Interviewer: A single tyrosine sits among the strand residues of this site on the target, a bacterial Type I restriction enzyme R protein N-terminal domain-containing protein. The binder is a nanobody, numbered sequentially along its chain rather than by an antibody scheme.

The target sequence is: MTLSTEDQVRDYAKEILGFDEIEENINQGTGQITTFNQLGFKEYSDKPDGWYLPKNMNDVAIILETKSEERDISKQIFIDELIKNIDIISSKYKKTIGILYNGKEIAIYKNKELIRVANKLQHMQ

The starting nanobody is: QLQLVESGGGLVQAGGSMRLSCAASRNIEIAGMGWHRQAPGKQRELVAKILLDLESYADSVKGRFTISRDNTKNTVYLQMNSLKVEDTAVYYCAAGALLTYFKYWGQGTQVTVSS

How should we read the comparisons?

Designer: All structures and outcomes here are a prediction model's expectations, and real binding may differ. Each variant is compared with the template, meaning the best design so far.

Interviewer: What happens with aspartate in place of Glu29, in the binder's CDR1?

Designer: The variant is predicted to bind more tightly. Glutamate lies against target Arg116 and forms a salt bridge with it, while aspartate keeps only the bridge. The shorter side chain may give up less freedom to make the same charge pair. Asp29 enters the template.

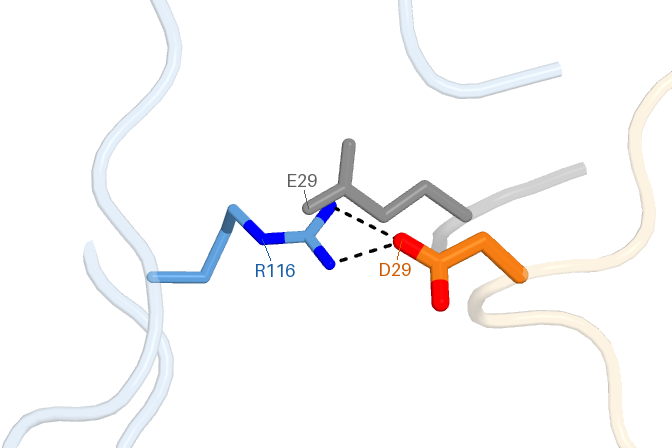
Aspartate in place of Glu29 beside target Arg116, with the old side chain gray, the new one orange and the target's residues blue. Throughout, dashed lines are the polar contacts of just the one model drawn; the text follows the consensus of the predictions, so the two can differ.

Interviewer: And glycine in place of Tyr101, in CDR3?

Designer: This one is also predicted to bind more tightly. The tyrosine rests on target Tyr52, whereas glycine only grazes target Gly18 and Glu21. The binder shifts, losing its Lys49 salt bridge to target Asp59 but bringing its Leu98 against target Phe19 and Ile62. Removing the ring may let the loop settle better. Gly101 is kept.

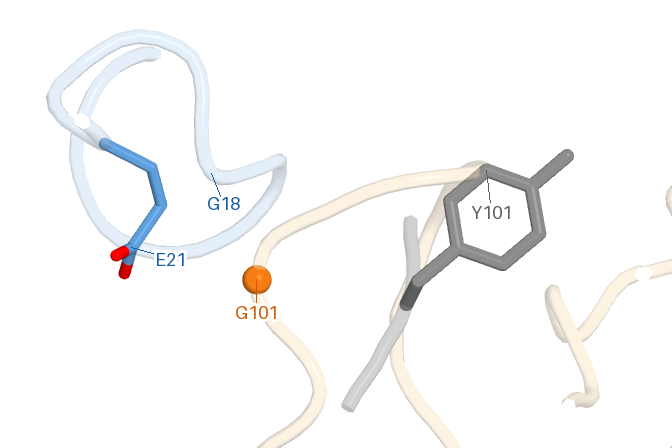
Glycine in place of Tyr101 near target Gly18 and Glu21, with the old binder laid onto the new pose.

Interviewer: What about alanine in place of Leu99, in the same loop?

Designer: It is predicted to bind far more weakly. Leucine touches target Tyr52 and Val60, and with alanine the binder cannot be placed reliably. This template seems to depend on that hydrophobic contact, and Leu99 stays.

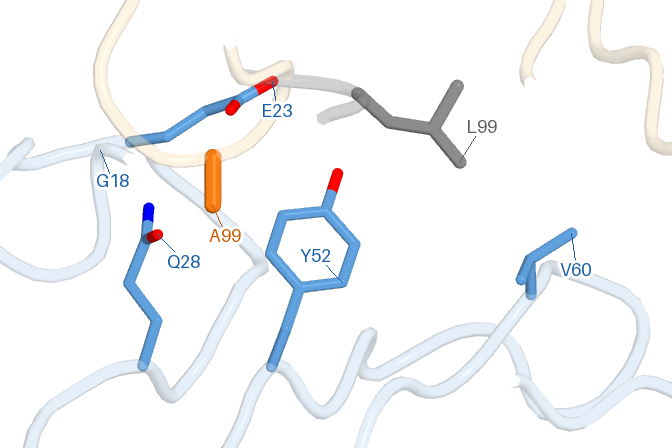
Alanine in place of Leu99, laid onto the earlier pose, with target Gly18, Tyr52 and Val60.

Interviewer: Back in CDR1, how does threonine in place of Asp29 fare?

Designer: Much weaker binding is predicted, with no trustworthy pose. Neutral threonine cannot reproduce the salt bridge to target Arg116, which suggests that the charge matters.

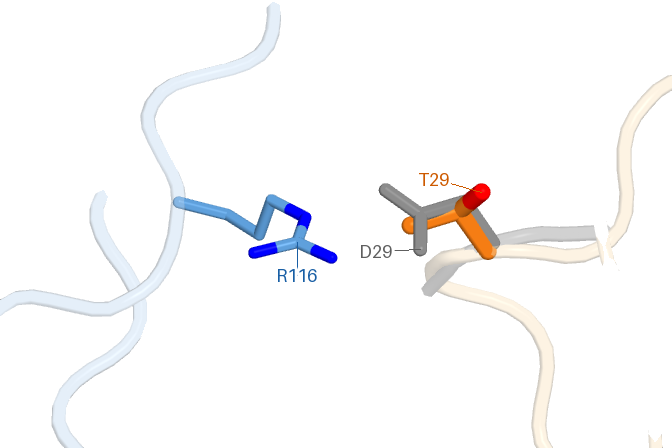
Threonine in place of Asp29, laid onto the earlier pose, with target Arg116.

Interviewer: And next door, leucine in place of Ile30?

Designer: That variant is predicted to bind far more tightly and becomes the template. Both isomers touch target Ile108 and Arg116, so the local contacts don't explain it. The binder moves: its Lys49 regains target Asp59, and its Leu51 and Leu52 meet target Val60 and Ile97, though some CDR3 contacts go. Better seating of CDR2 may account for the gain.

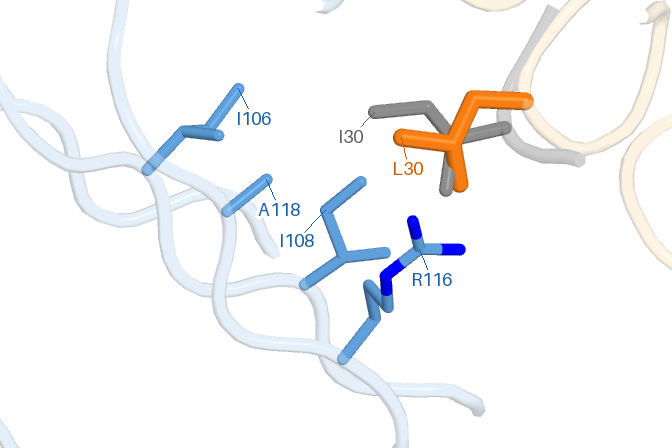
Leucine in place of Ile30, with target Ile106, Ile108, Arg116 and Ala118.

Interviewer: What does lysine in place of Ala97 do in CDR3?

Designer: The nanobody is predicted to bind much more weakly. Lysine keeps alanine's contact with target Met124 and adds a hydrogen bond to the backbone of target Glu15, but binder Gly101 loses its backbone bond to target Leu17. A long, charged side chain probably fits poorly beside this hydrophobic patch.

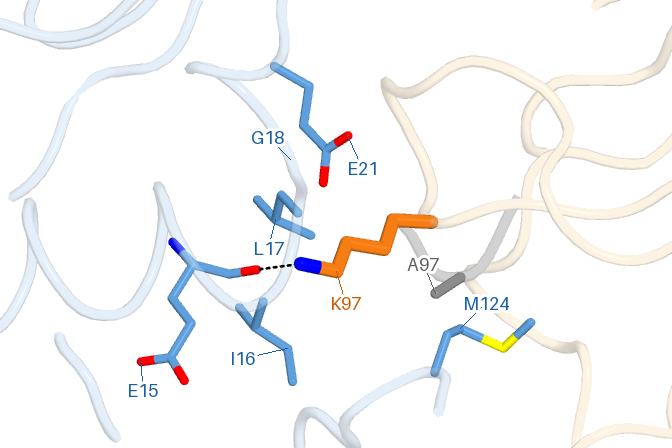
Lysine in place of Ala97 near target Glu15, Leu17 and Met124, with the old binder laid onto the new pose.

Interviewer: How about arginine in place of Gly32, in CDR1?

Designer: Predicted binding is far weaker. Glycine has no steady partner, and arginine only brushes target Tyr52. The pose changes, separating binder Leu51 from target Val60 and binder Leu98 from target Ile16. New CDR3 contacts apparently don't compensate in this template.

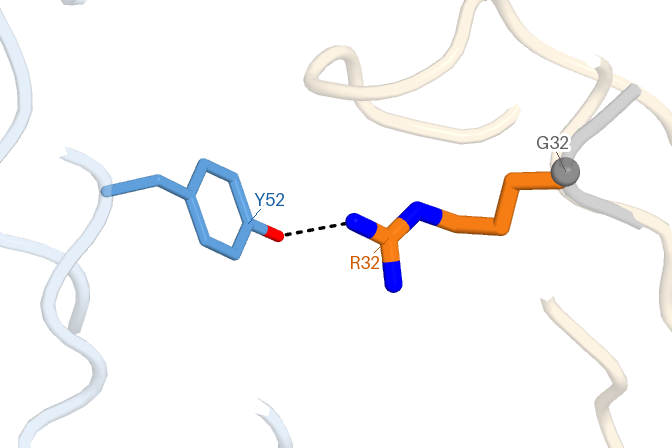
Arginine in place of Gly32, with target Tyr52.

Interviewer: With Leu30 now present, what comes of alanine in place of Leu99?

Designer: Again the variant is predicted to bind far more weakly. Here leucine reaches target Ile62, Ile97 and Ile99. Alanine instead lies against target Phe19 and Tyr52, with a backbone bond to target Leu17, and the accompanying shift pulls binder Leu30 off target Ile108 and Arg116. The cost seems to spread beyond the replaced residue.

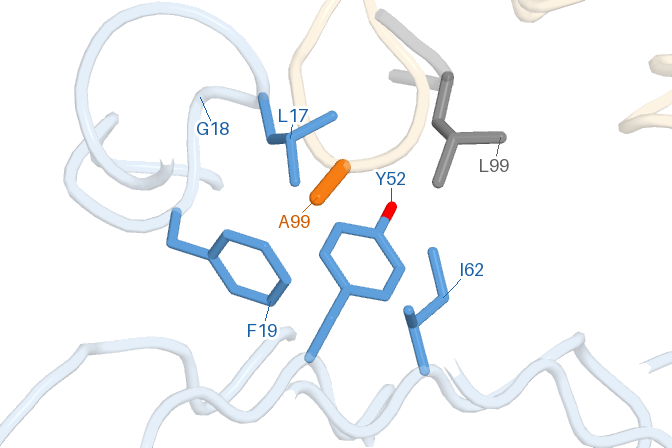
Alanine in place of Leu99 near target Leu17, Phe19 and Tyr52, with the old binder laid onto the new pose.

Interviewer: And proline in place of Asp29?

Designer: It is predicted to bind much more weakly, and no dependable arrangement emerges. Proline restricts the backbone and, like threonine, offers target Arg116 no negative charge, which is the likely common cause.

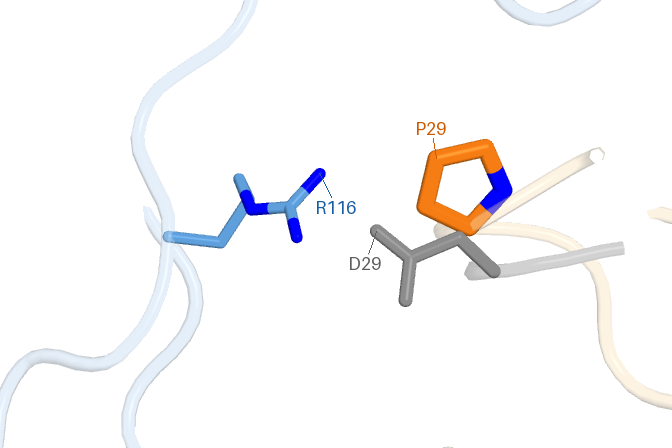
Proline in place of Asp29, with target Arg116.

Interviewer: What about glycine in place of Ala97?

Designer: The prediction is for far weaker binding. Alanine's methyl group rests on target Met124, while glycine hardly reaches that residue or target Ile16. Taken with lysine, this suggests that the position suits a small nonpolar side chain.

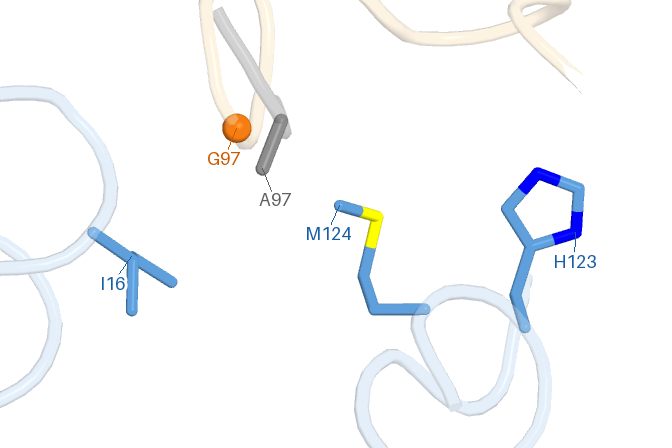
Glycine in place of Ala97, with target Ile16, His123 and Met124.

Interviewer: How does histidine in place of Gly101 compare?

Designer: This variant is predicted to bind far more weakly. Glycine's backbone bond to target Leu17 gives way to a hydrogen bond with the backbone of target Gly18 and contact with target Glu21. The binder shifts, and its Leu30, Leu51 and Leu52 each lose a contact. As with tyrosine, a ring here may hinder seating.

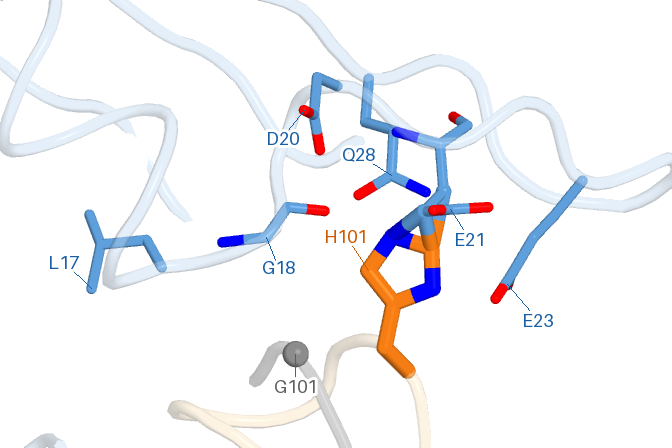
Histidine in place of Gly101, with target Leu17, Gly18 and Glu21.

Interviewer: Turning to CDR2, what of arginine in place of Leu54?

Designer: Binding is expected to be much weaker, and the pose is uncertain. Leucine nestles among target Val60, Ile97, Lys95 and Lys110. Arginine would bring a positive charge to a greasy spot flanked by lysines, a plausible mismatch.

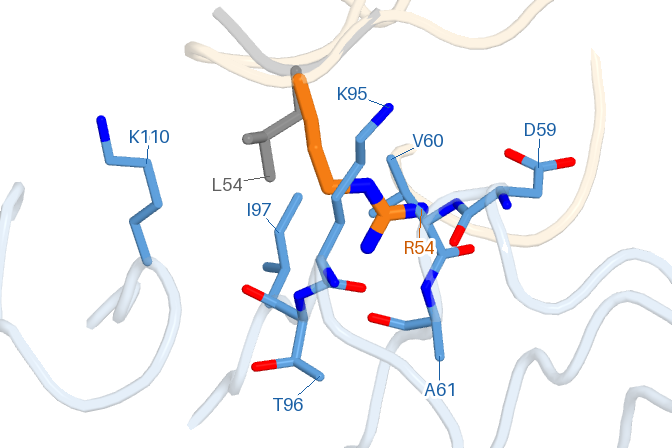
Arginine in place of Leu54, laid onto the earlier pose, with target Val60, Lys95, Ile97 and Lys110.

Interviewer: And aspartate in place of Ser56, also in CDR2?

Designer: That too is predicted to bind far more weakly, without a reliable pose. Serine hydrogen-bonds to target Asp59, so the replacement probably sets two negative charges against each other.

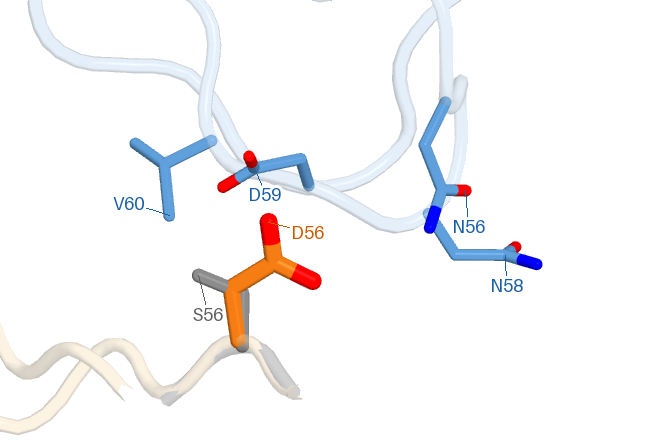
Aspartate in place of Ser56, laid onto the earlier pose, with target Asn58, Asp59 and Val60.

Interviewer: What happens with valine in place of Leu99?

Designer: The variant is predicted to bind much more weakly. Valine keeps target Ile62 but trades target Ile97 and Ile99 for Gly18, Phe19, Tyr52 and a backbone bond to Leu17. Binder Lys49 also loses its salt bridge. The shorter, branched side chain may be unable to span leucine's patch.

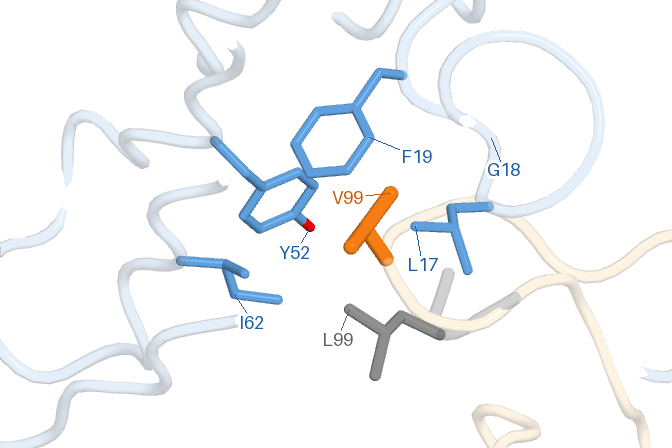
Valine in place of Leu99 near target Phe19, Tyr52 and Ile62, with the old binder laid onto the new pose.

Interviewer: Suppose three come together: arginine in place of Gly32, phenylalanine in place of Leu54 and alanine in place of Leu99?

Designer: The combination is predicted to bind more tightly, and all three join the template. In a shifted pose, binder Arg32 leans on target Tyr52, and Phe54 keeps leucine's partners. Binder Ala99 leaves the isoleucine patch, forms backbone hydrogen bonds with target Leu17 and Phe19, and touches target Gly18 and Tyr52. The binder's framework Leu2 also gains a backbone bond to target Met124.

Arg32 and Ala99 each sharply weaken predicted binding alone, so their effects appear to depend on context. Phe54 is never isolated, and no single replacement can take the credit.

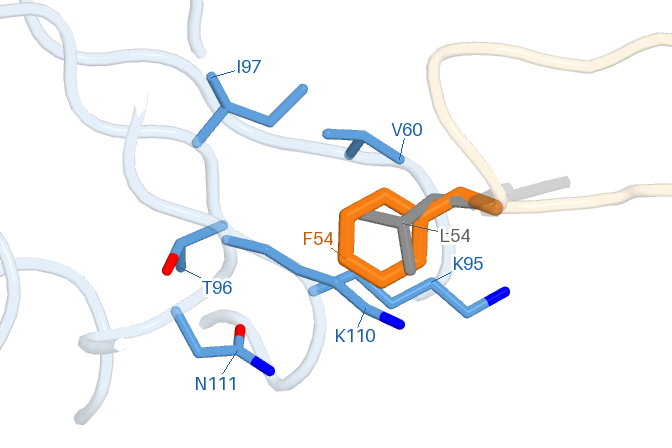
Phenylalanine in place of Leu54, with target Val60, Lys95, Ile97 and Lys110.

Interviewer: What about asparagine in place of Leu51, leucine in place of Phe54 and phenylalanine in place of Leu98?

Designer: With these, the nanobody is predicted to bind far more weakly. In CDR2, Asn51 still touches target Ile97, and Leu54 lacks the ring's contact with target Lys95. In CDR3, Phe98 keeps target Ile99 but exchanges Ile62 for Ile97 and Ile108. Binder Leu2 loses its backbone bond. A polar amide against isoleucine could be costly, but the three effects can't be separated.

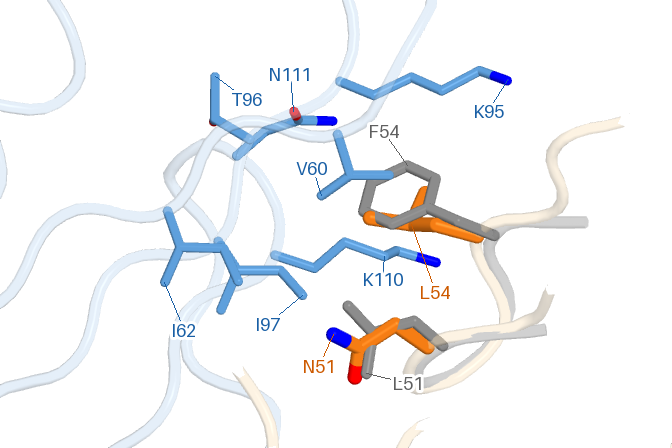
Leucine in place of Phe54 and asparagine in place of Leu51, with target Val60, Lys95, Ile97 and Lys110.

Interviewer: And valine in place of Ala99?

Designer: Far weaker binding is predicted. Valine retains alanine's backbone bonds and adds contact with target Leu17 and Ile62. However, binder Leu98 loses target Ile62, and binder Leu2 loses its bond to target Met124. The extra bulk may displace its neighbour.

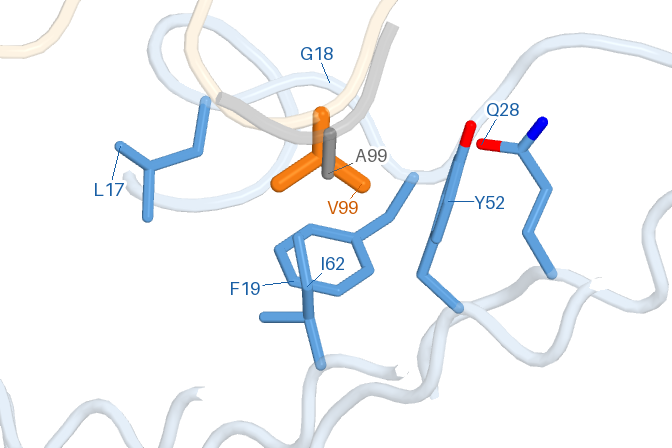
Valine in place of Ala99, with target Leu17, Phe19, Tyr52 and Ile62.

Interviewer: How about tyrosine in place of Leu51, phenylalanine in place of Leu52 and lysine in place of Gly101?

Designer: That variant is predicted to bind much more weakly. Tyr51 meets target Val60 instead of Ile97, while Phe52 adds target Ile108 to Ile97 and Ile115. Lys101 keeps the backbone's bond to target Glu21 and also lies against it. Binder Leu98 again loses target Ile62. Crowding is possible, though no one replacement can be blamed.

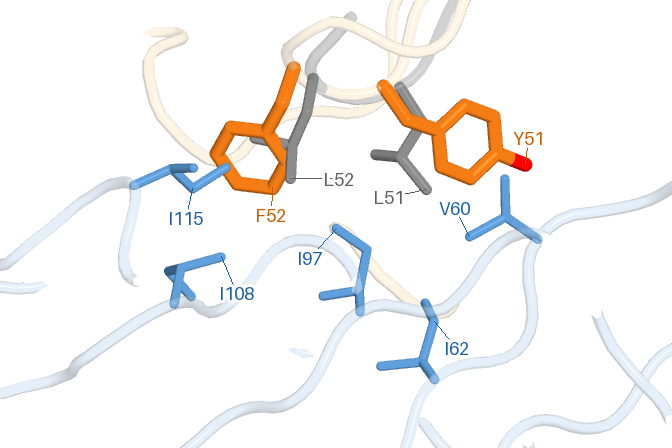
Phenylalanine in place of Leu52 and tyrosine in place of Leu51, with target Val60, Ile97, Ile108 and Ile115.

Interviewer: What does glycine in place of Leu98 do?

Designer: The result is predicted to bind far more weakly. Leucine sits against target Ile62 and Ile99, whereas glycine merely skims target Ile16, Leu17 and Gly18. The binder moves, and its Leu2 and Arg26 leave target Met124. Leu98 looks like a hydrophobic anchor.

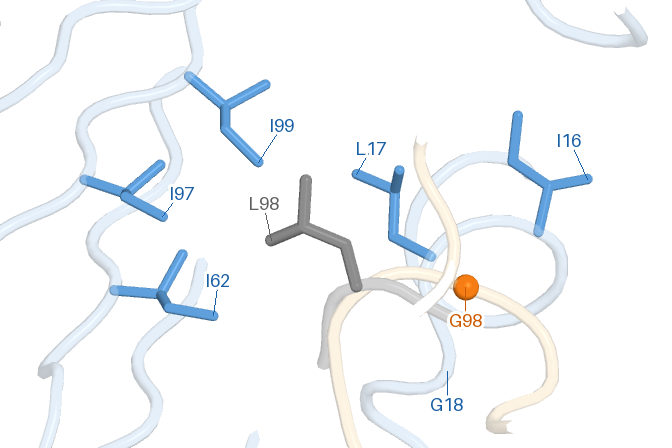
Glycine in place of Leu98, with target Ile16, Leu17, Gly18, Ile62 and Ile99.

Interviewer: Which design comes out best overall?

Designer: The template carrying Asp29, Leu30, Arg32, Phe54, Ala99 and Gly101. It is predicted to bind far more tightly than the starting nanobody, and its interface is modelled with confidence.

Its sequence is: QLQLVESGGGLVQAGGSMRLSCAASRNIDLARMGWHRQAPGKQRELVAKILLDFESYADSVKGRFTISRDNTKNTVYLQMNSLKVEDTAVYYCAAGALATGFKYWGQGTQVTVSS

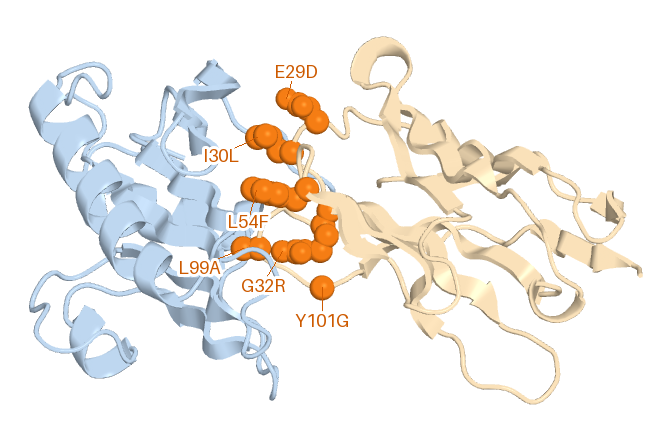
The whole final complex, with the target pale blue, the binder pale orange and side chains that differ from the start as orange spheres.

Interviewer: So what does this target want from a binder?

Designer: The predictions favor hydrophobic side chains across the target's strands: binder Leu98 on target Ile62 and Ile99, binder Leu51 and Leu52 around target Ile97, and binder Phe54 between target Val60 and the nearby lysines. Leucine is preferred to isoleucine at binder position 30, perhaps through its effect on the pose.

Around that core, they favor complementary charges, with binder Asp29, Lys49, Asp53 and Lys103 pairing with target Arg116, Asp59, Lys110 and Glu21, respectively. In CDR3 they favor small residues around Leu98, namely Ala97, Gly101 and Ala99, whose backbone bonds to target Leu17 and Phe19. Ala99 is favored only alongside Arg32 and Phe54, and leucine does better in the earlier templates.

They argue against removing the binder's acid at 29 or its side chains at 97 and 98, and against lysine at 97, valine at 99, a ring at 101, a positive charge at 54 or a negative one at 56.